Designing a minibinder against SAICAR synthase

The target was phosphoribosylaminoimidazole-succinocarboxamide (SAICAR) synthase from Nitrososphaerota, an enzyme of purine biosynthesis. The site spanned helices, strands and loops bearing both charged and nonpolar side chains.

Target sequence: MKLIRKGKVKDIYETNNNTLIFSFSNRISAFDVILNDEIPYKGKVLCDFALYWFKILKGKNHFRRRVDTDKIEVGKLNMIPIECVVRSYLYGSLYTRYLQNSIEISGTEEYFANNDLQLASKLPGLVFDPTTKSDQHDKPLSETQILKNRLLNETELMQLKKQSLDLFEQVNTIVSDSGFILSDIKFEFGKDPITGEIILGDSIGPDEFRIWNKGDYQVGHIQDSYDKQILRDWLEGIGFRKEVEKCNNNRLEPNIPKLPKEIIEKISQRYVDAYERITRSTFSRLD

Starting binder: MPEEFKEMFEELRKKRDEDPAEFLKLLKQLMKAYNEVKDSLSEAEKEEFDREVFYLFGLDPDDY

The predicted pose of the binder on its target:
């Protein structure tokens, strides 16, 4: 088994059976920096989430089997180099593009031009907002650019979009019933190397979707995104964001702070709580 | 990034909690000023600006 990618929070191994192993770690990152402290149970929660979603979501996916408490085996696909983001709320990079009047998404032009919208406004319908996949930062990727650059043909693009929107609706039904708002989610797809069929890849969990407690939602405000906002707020409060920016401008490595035990525990409990509420199952800290 | 943008970001952070109407007005002014000069900025300067906008809204560069 050979390590082929060490991600910020997930490692990918190649097997001798032409499959991949996804190893979900306890690592956490913020401000593009991997922190030194780990979050207890995070990897297992992400793995349990992946099993849950692959089992219940309609359509084909690359999942094969669970191989450990924090590891799954998946089929090897020819990955499509597009992050398929679907949005129900005006948040993240979509909001900053709205402020710059630079949204380039087919069918949305009159809505964004004719309304005075706030951060976290609910959109009138789902928005397909794909991005590039790069080692640095993902950038918006219009449907016109996808076709012009021949990343997909029209039939493939329509299929990708349709699958993304349908998967969002399925996830949203469950997430909404659990007392959360699903703001947005990103999917990755690949082609089956034998059949050419477009199949759901990667995995689904809190690192791929953004959820908010319904009771805390407040349009025009920064939302308490349930996975990492606690971490970001704490790091901001001790000046770590400014430290990272200073170091980036000087091409230096920032001094990574030690997280307080109570912050680590609170983040860990949020991952577990999201799992239990969404799946309606009890999370086991034993295995 | 240009120093006048850094000053505008500081004023925006100050107004965000105190005066939402003035915050929105200053934000629109910042975005207009940036759009007028962004083609003359380096890629590093544009990336710095984008990060500061994300930070203003409690986001970070890993967001999409």
């Amino acid at each position: 088994m050979k390590l082929i990618r060490k991600g910020k929070v997930k490692d990918i191994y190649e097997t001798n059976n032409n499959t991949l192993i996804f190893s979900f770690s306890n690592r956490i990152s913020a401000f593009d920096v991997i922190l030194n402290d780990e979050i207890p149970y995070k990897g297992k929660v992400l793995c349990d989430f992946a099993l849950y979603w692959f089992k219940i979501l309609k359509g084909k996916n690359h999942f094969r089997r669970r191989v450990d408490t924090d590891k799954i085996e998946v089929g090897k696909l020819n990955m499509i180099p597009i992050e398929c983001v679907v949005r129900s709320y005006l948040y993240g990079s979509l909001y900053t593009r709205y402020l710059q009047n630079s949204i380039e998404i087919s069918g949305t032009e009159e809505y964004f031009a004719n309304n005075d919208l706030q951060l976290a406004s609910k959109l009138p319908g789902l928005v397909f907002d794909p991005t590039t996949k790069s080692d640095q930062h993902d950038k918006p990727l219009s449907e016109t650019q996808i076709l012009k650059n021949r990343l997909l043909n029209e039939t493939e693009l329509m299929q990708l979009k349709k699958q993304s929107l349908d998967l969002f609706e399925q996830v949203n039904t469950i997430v909404s019933d659990s007392g959360f708002i699903l703001s947005d989610i990103k999917f990755e797809f690949g082609k089956d190397p034998i059949t050419g069929e477009i199949i759901l890849g990667d995995s689904i969990g809190p690192d791929e979707f953004r959820i908010w407690n319904k009771g805390d939602y407040q349009v025009g405000h920064i939302q308490d995104s349930y996975d990492k906002q606690i971490l970001r707020d704490w790091l901001e409060g001790i000046g770590f964001r400014k430290e990272v920016e200073k170091c980036n401008n000087n091409r230096l490595e920032p001094n990574i702070p030690k997280l307080p035990k109570e912050i680590i525990e609170k983040i860990s409990q949020r991952y577990v709580d999201a799992y239990e509420r969404i799946t309606r199952s009890t999370f086991s800290r034993l295995d | 990034m240009p120093e006048e943008f850094k000053e505008m970001f500081e004023e925006l952070r100050k107004k965000r909690d105190e005066d939402p109407a003035e915050f929105l007005k200053l934000l629109k002014q910042l975005m207009k000023a940036y759009n007028e000069v962004k083609d003359s900025l380096s890629e590093a300067e544009k990336e710095e600006f984008d990060r500061e906008v994300f930070y203003l809204f409690g986001l970070d560069p890993d967001d999409y």

The 64-residue binder had three helices and a C-terminal tail. Each trial made swaps in the parent sequence, the best design up to that point. Every structure, and every gain, loss or tie described here, was a computational estimate and not a measurement.

1. Swapping arginine 13 to tryptophan and phenylalanine 57 to glutamine was predicted to strengthen binding greatly. In the first helix, Arg13 had sat near the target's Arg241, a like charge, whereas Trp13 lay against Arg241 and Glu236. In the third helix, Phe57 had touched the target's Tyr95, Leu99 and Leu119, whereas Gln57 hydrogen-bonded to Thr96. Relief of repulsion and the new polar contact may both have helped. Both swaps were carried forward.

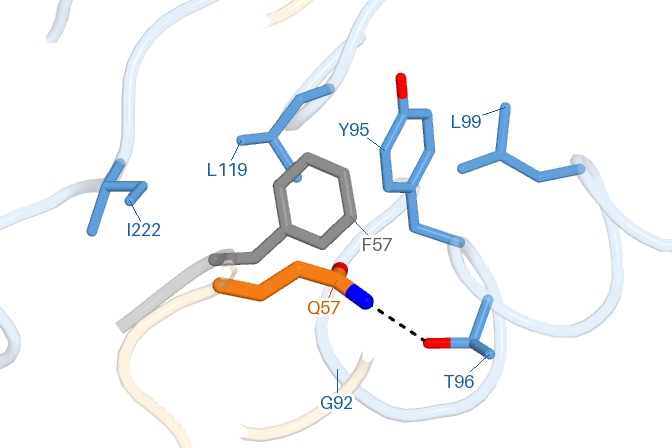
Phenylalanine 57 to glutamine near the target's Tyr95, Thr96, Leu99 and Leu119, with the old side chain gray, the new one orange and target residues blue. Only one of the repeated predictions is pictured each time, with dashes for its possible hydrogen bonds; the text follows the consensus of the predictions, so the two can differ.

2. Leucine 59 to phenylalanine with aspartate 62 to glycine, both in the tail, scored far below the parent sequence. Phe59 kept the leucine's contact with the target's Gly92 and also reached Arg210. Gly62 gave up the aspartate's salt bridges to the target's Lys8 and Lys228 and its hydrogen bond to Ser29. Either the lost carboxylate or the added bulk could have been responsible.

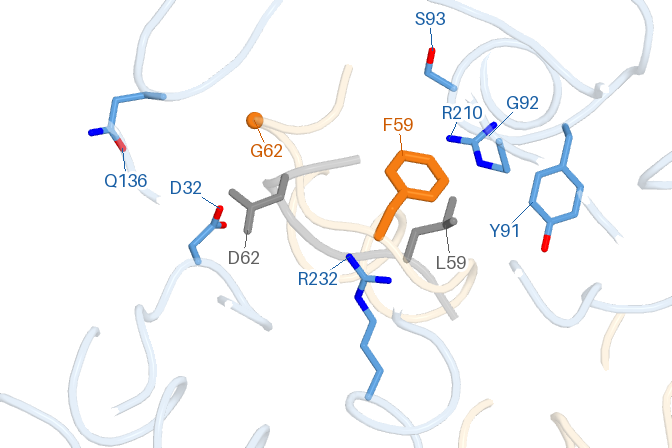
Leucine 59 to phenylalanine and aspartate 62 to glycine, with the target's Asp32, Tyr91, Gly92 and Arg210.

3. Methionine 31 to isoleucine with leucine 59 to phenylalanine gave a much poorer predicted binder. In the second helix, Ile31 touched the target's Leu99 and Gln100 as methionine had, while Phe59 added Tyr91. These contacts did not explain the drop, although the binder's Leu24, Lys28 and Asn35 lost contacts elsewhere. Phe59, shared with trial 2, became a suspect.

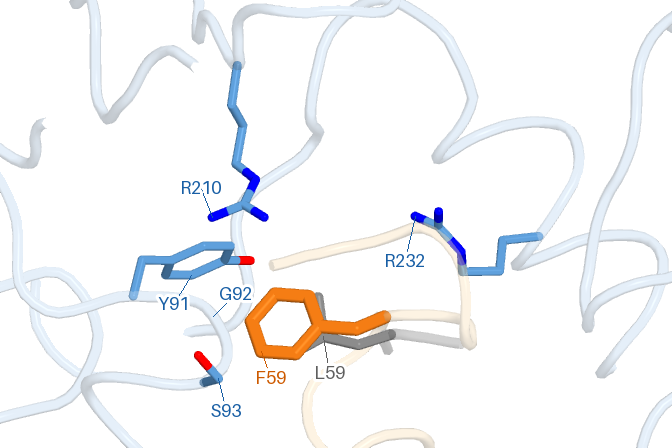
Leucine 59 to phenylalanine beside the target's Tyr91, Gly92 and Arg210.

4. Arginine 51 to methionine and tyrosine 55 to phenylalanine, both in the third helix, were together computed to be unfavorable. Arg51 had formed a salt bridge with the target's Glu245, and Tyr55 had hydrogen-bonded to it. Met51 only grazed His137, and Phe55 retained just the contacts with the target's Phe31 and Arg241. Leaving Glu245 without these polar partners was a plausible cost.

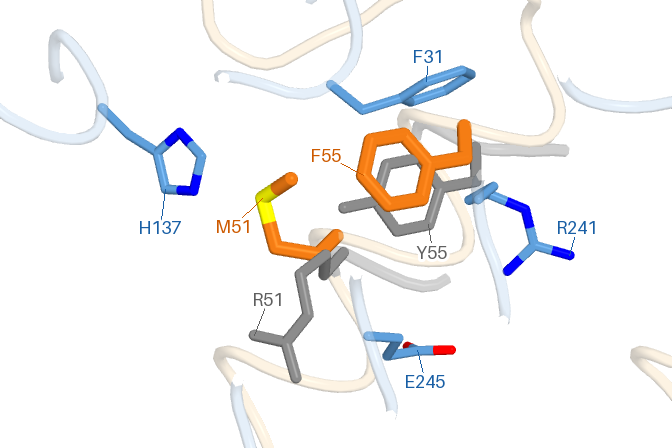
Arginine 51 to methionine and tyrosine 55 to phenylalanine, with the target's Phe31, His137, Arg241 and Glu245.

5. Arginine 51 to glutamine with glycine 58 to asparagine was predicted to weaken binding severely. The binder could no longer be placed reliably, so its new contacts were unknown. In the parent sequence, Arg51 had paired with the target's Glu245 and the Gly58 backbone had hydrogen-bonded to Gln229. Glycine allows tight turns and close approaches, which the start of the tail may have needed.

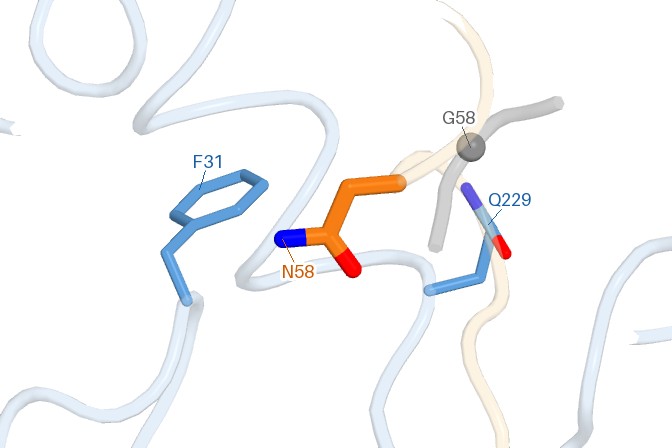
Glycine 58 to asparagine near the target's Phe31 and Gln229.

6. With tyrosine 34 changed to aspartate and glutamate 52 to glutamine, the design scored below the parent sequence. Tyr34, in the second helix, had brushed the target's Gln100, but Asp34 found no lasting partner, and the neighboring Asn35 lost its hold on the target's Leu99 and Gln100. Gln52 traded a salt bridge with the target's Arg241 for hydrogen bonds to Arg241 and Glu245. Either change could have loosened the interface.

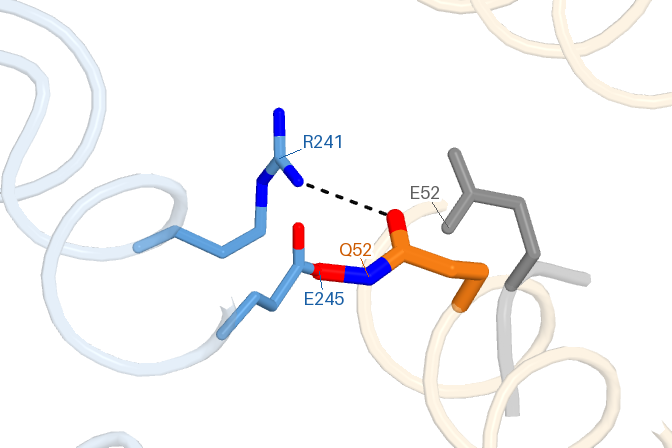
Glutamate 52 to glutamine beside the target's Arg241 and Glu245.

7. Leucine 59 to tryptophan with aspartate 63 to tyrosine was computed to be highly unfavorable. The binder shifted on the target, and Trp59 met Arg210 in place of Gly92. Asp63 had formed salt bridges with the target's Arg210 and Arg232, whereas Tyr63 rested against Glu208. Large neutral rings seemed ill suited to this basic patch.

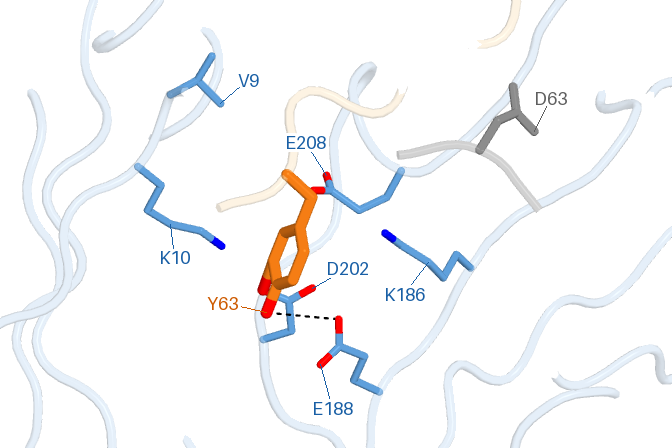
Aspartate 63 to tyrosine near the target's Lys186, Glu188, Asp202 and Glu208, with the old binder laid onto the new pose.

8. Swapping glutamate 52 to lysine and glutamine 57 to glutamate made a far poorer predicted binder. Lys52 paired with the target's Glu245 instead of Arg241, and the binder's Arg51 lost its bridge to Glu245, perhaps through competition. Glu57 kept the hydrogen bond to the target's Thr96 but brought a charge into largely nonpolar surroundings, where shedding water was probably costly.

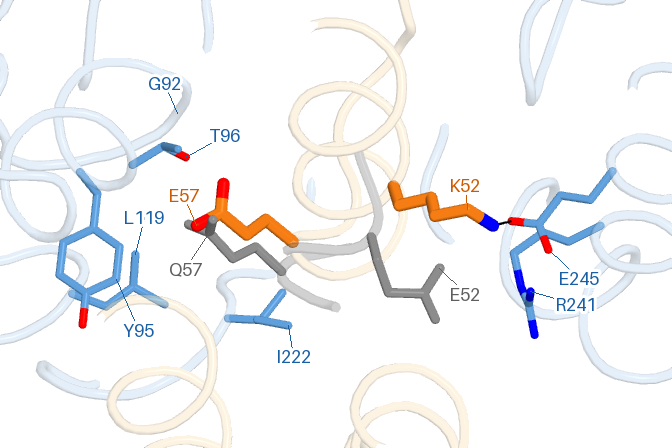
Glutamate 52 to lysine and glutamine 57 to glutamate, with the target's Tyr95, Thr96, Leu119, Arg241 and Glu245.

9. Methionine 31 to phenylalanine with tyrosine 64 to phenylalanine was predicted to strengthen binding. The new ring at position 31 kept the contacts with the target's Leu99 and Gln100 and added Thr96. At the C-terminus, Phe64 lost the tyrosine's hydrogen bonds, including that to the target's Asp184. It still lay against Val85, Asp184 and Lys186, now also against Ile185 and Glu208, and its backbone hydrogen-bonded to Arg210. Closer nonpolar contact at either position might have explained the gain. Both swaps joined the parent sequence.

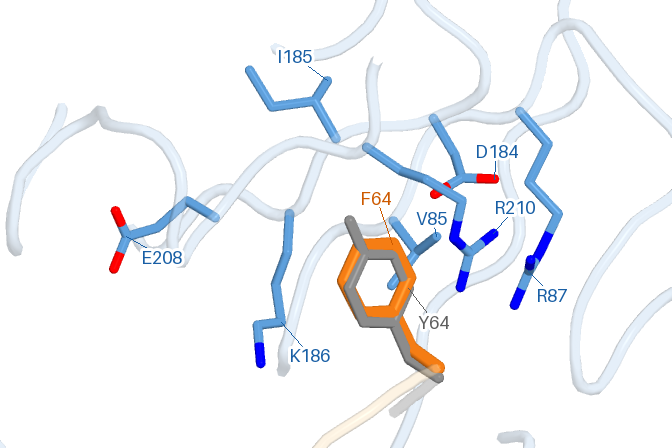
Tyrosine 64 to phenylalanine among the target's Val85, Asp184, Ile185, Lys186, Glu208 and Arg210.

10. Alanine 44 to glutamate with glutamate 52 to asparagine left predicted binding essentially unchanged. Position 44, early in the third helix, had no stable target contact before or after. Asn52 replaced the salt bridge to the target's Arg241 with a hydrogen bond to Glu245. That bridge thus appeared dispensable, and its loss alone was unlikely to explain trials 6 and 8. The parent sequence was retained.

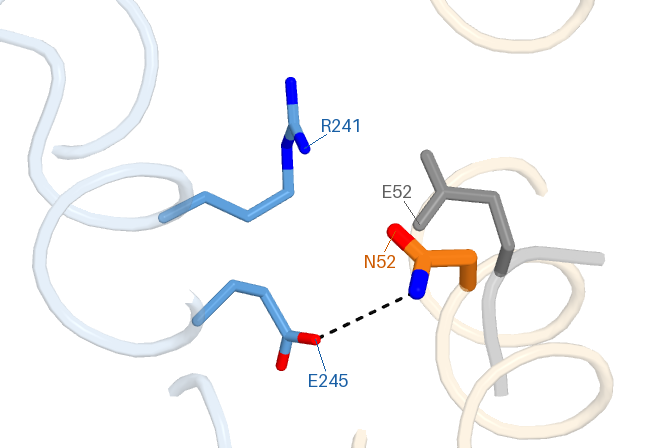
Glutamate 52 to asparagine beside the target's Arg241 and Glu245.

11. Proline 20 to alanine with leucine 59 to valine scored level with the parent sequence and was not adopted. Ala20, in the second helix, preserved the contact with the target's His221, and Val59 preserved that with Tyr91, suggesting that smaller side chains sufficed. The binder's Arg51 and Tyr55 lost their polar links to the target's Glu245 without a net penalty, which tempered the explanation of trial 4.

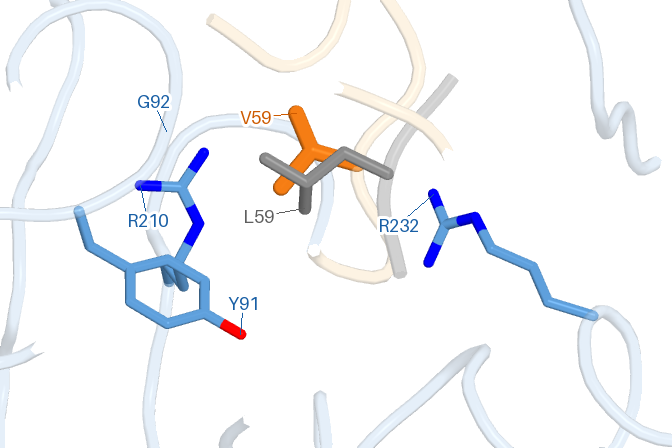
Leucine 59 to valine near the target's Tyr91, Gly92, Arg210 and Arg232.

12. Alanine 44 to glutamate with aspartate 50 to leucine gave a poorer predicted binder. Glu44 again stayed clear of the target. Asp50, in the third helix, had hydrogen-bonded to the target's Gln100, whereas Leu50 could only lean against it, and the binder's Tyr34 lost touch with the same glutamine. Because Glu44 had been tolerated in trial 10, Leu50 was the likelier cause.

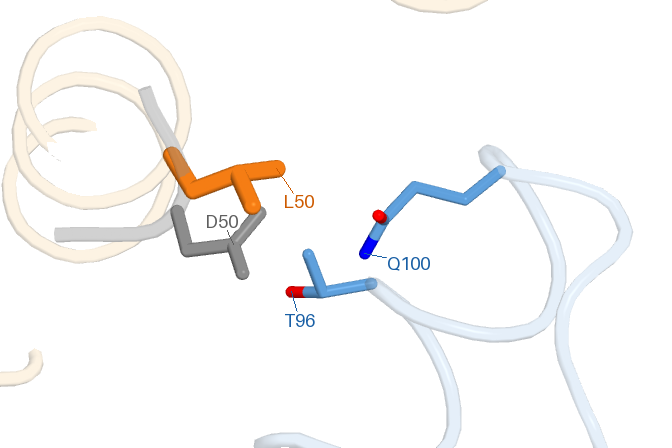
Aspartate 50 to leucine beside the target's Thr96 and Gln100.

13. Glutamate 48 to glutamine with leucine 59 to valine was computed to be roughly neutral. Glu48, in the third helix, had lacked a regular partner, and Gln48 only skimmed the target's Glu245 and Asn249. Val59 loosened the leucine's contact with the target's Tyr91 and lightly met Arg210 and Arg232. Position 59 again seemed to tolerate shrinking, but the parent sequence stood.

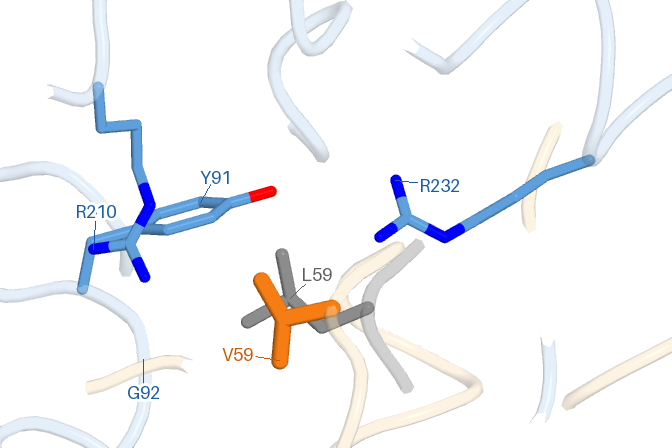
Leucine 59 to valine with the target's Tyr91, Gly92, Arg210 and Arg232.

14. Tyrosine 55 to phenylalanine with phenylalanine 64 to leucine was predicted to weaken binding. As in trial 4, Phe55 lost both the hydrogen bond and the nonpolar contact with the target's Glu245, and the binder's Arg51 bridge also disappeared. Leu64 kept most of the ring's neighbors but no longer reached the target's Glu208. The missing hydroxyl, the smaller terminal side chain or both could have mattered.

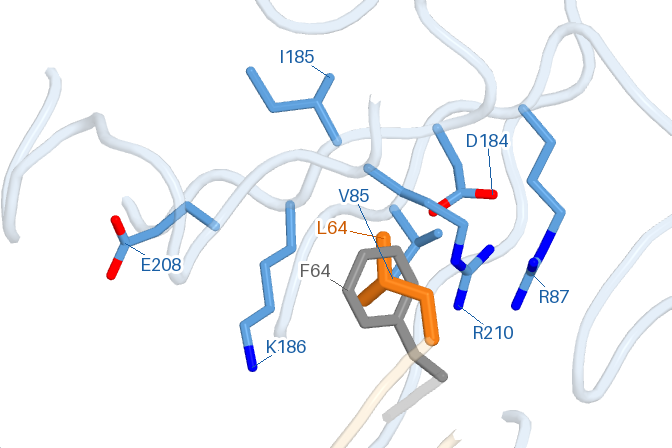
Phenylalanine 64 to leucine among the target's Val85, Asp184, Ile185, Lys186 and Glu208.

15. Leucine 56 to phenylalanine with leucine 59 to phenylalanine scored far below the parent sequence. Phe56, in the third helix, met the target's Ile222 as faintly as leucine had, and Phe59 added Gly92 to the Tyr91 contact. Meanwhile the binder's Arg16, Pro20 and Leu27 lost contact with the target's Ile222, His221 and Tyr95, respectively. The added bulk may have pushed the helices out of place.

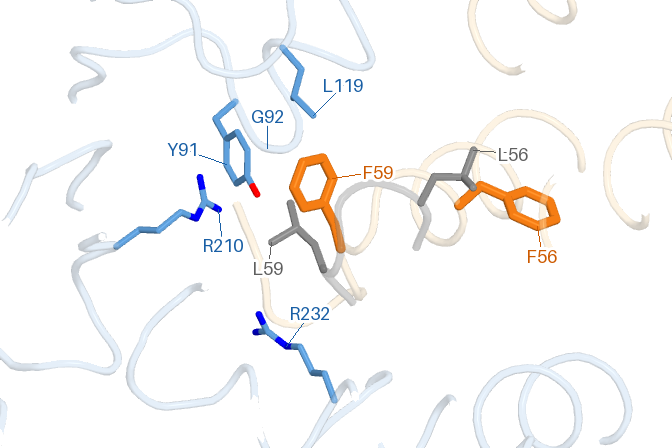
Leucines 56 and 59 to phenylalanine, with the target's Tyr91, Gly92, Leu119 and Arg210.

The best design came from trial 9 and carried Trp13, Phe31, Gln57 and Phe64. It scored far above the starting binder, and its interface was modelled with confidence.

Final binder: MPEEFKEMFEELWKKRDEDPAEFLKLLKQLFKAYNEVKDSLSEAEKEEFDREVFYLQGLDPDDF

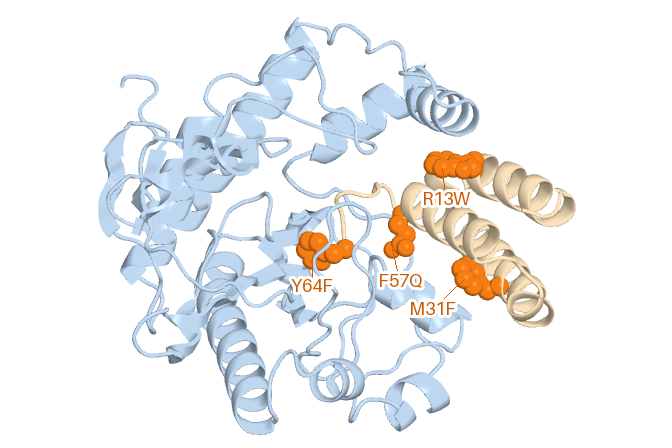
The whole final complex, with the target pale blue, the binder pale orange and side chains that differ from the start as orange spheres.

Since swaps came in pairs, preferences at single positions remained inferences. The predictions favored aromatic side chains at binder position 13, against the target's Glu236 and Arg241; at 31, against Thr96, Leu99 and Gln100; and at 64, against Val85 and Asp184 to Lys186. They favored a neutral hydrogen-bonding side chain at 57, facing the target's Thr96, and keeping Asp50 by Gln100 and, less certainly, Arg51 and Tyr55 by Glu245. In the tail they favored Gly58, leucine or valine at 59, and aspartates at 62 and 63 to meet the target's Lys8, Lys228, Arg210 and Arg232.

The clearest feature to avoid was an aromatic ring at binder position 59, which always accompanied a large predicted loss. The predictions also argued against removing the tail's acidic side chains, enlarging Gly58, or combining a positive charge at 52 with a negative one at 57.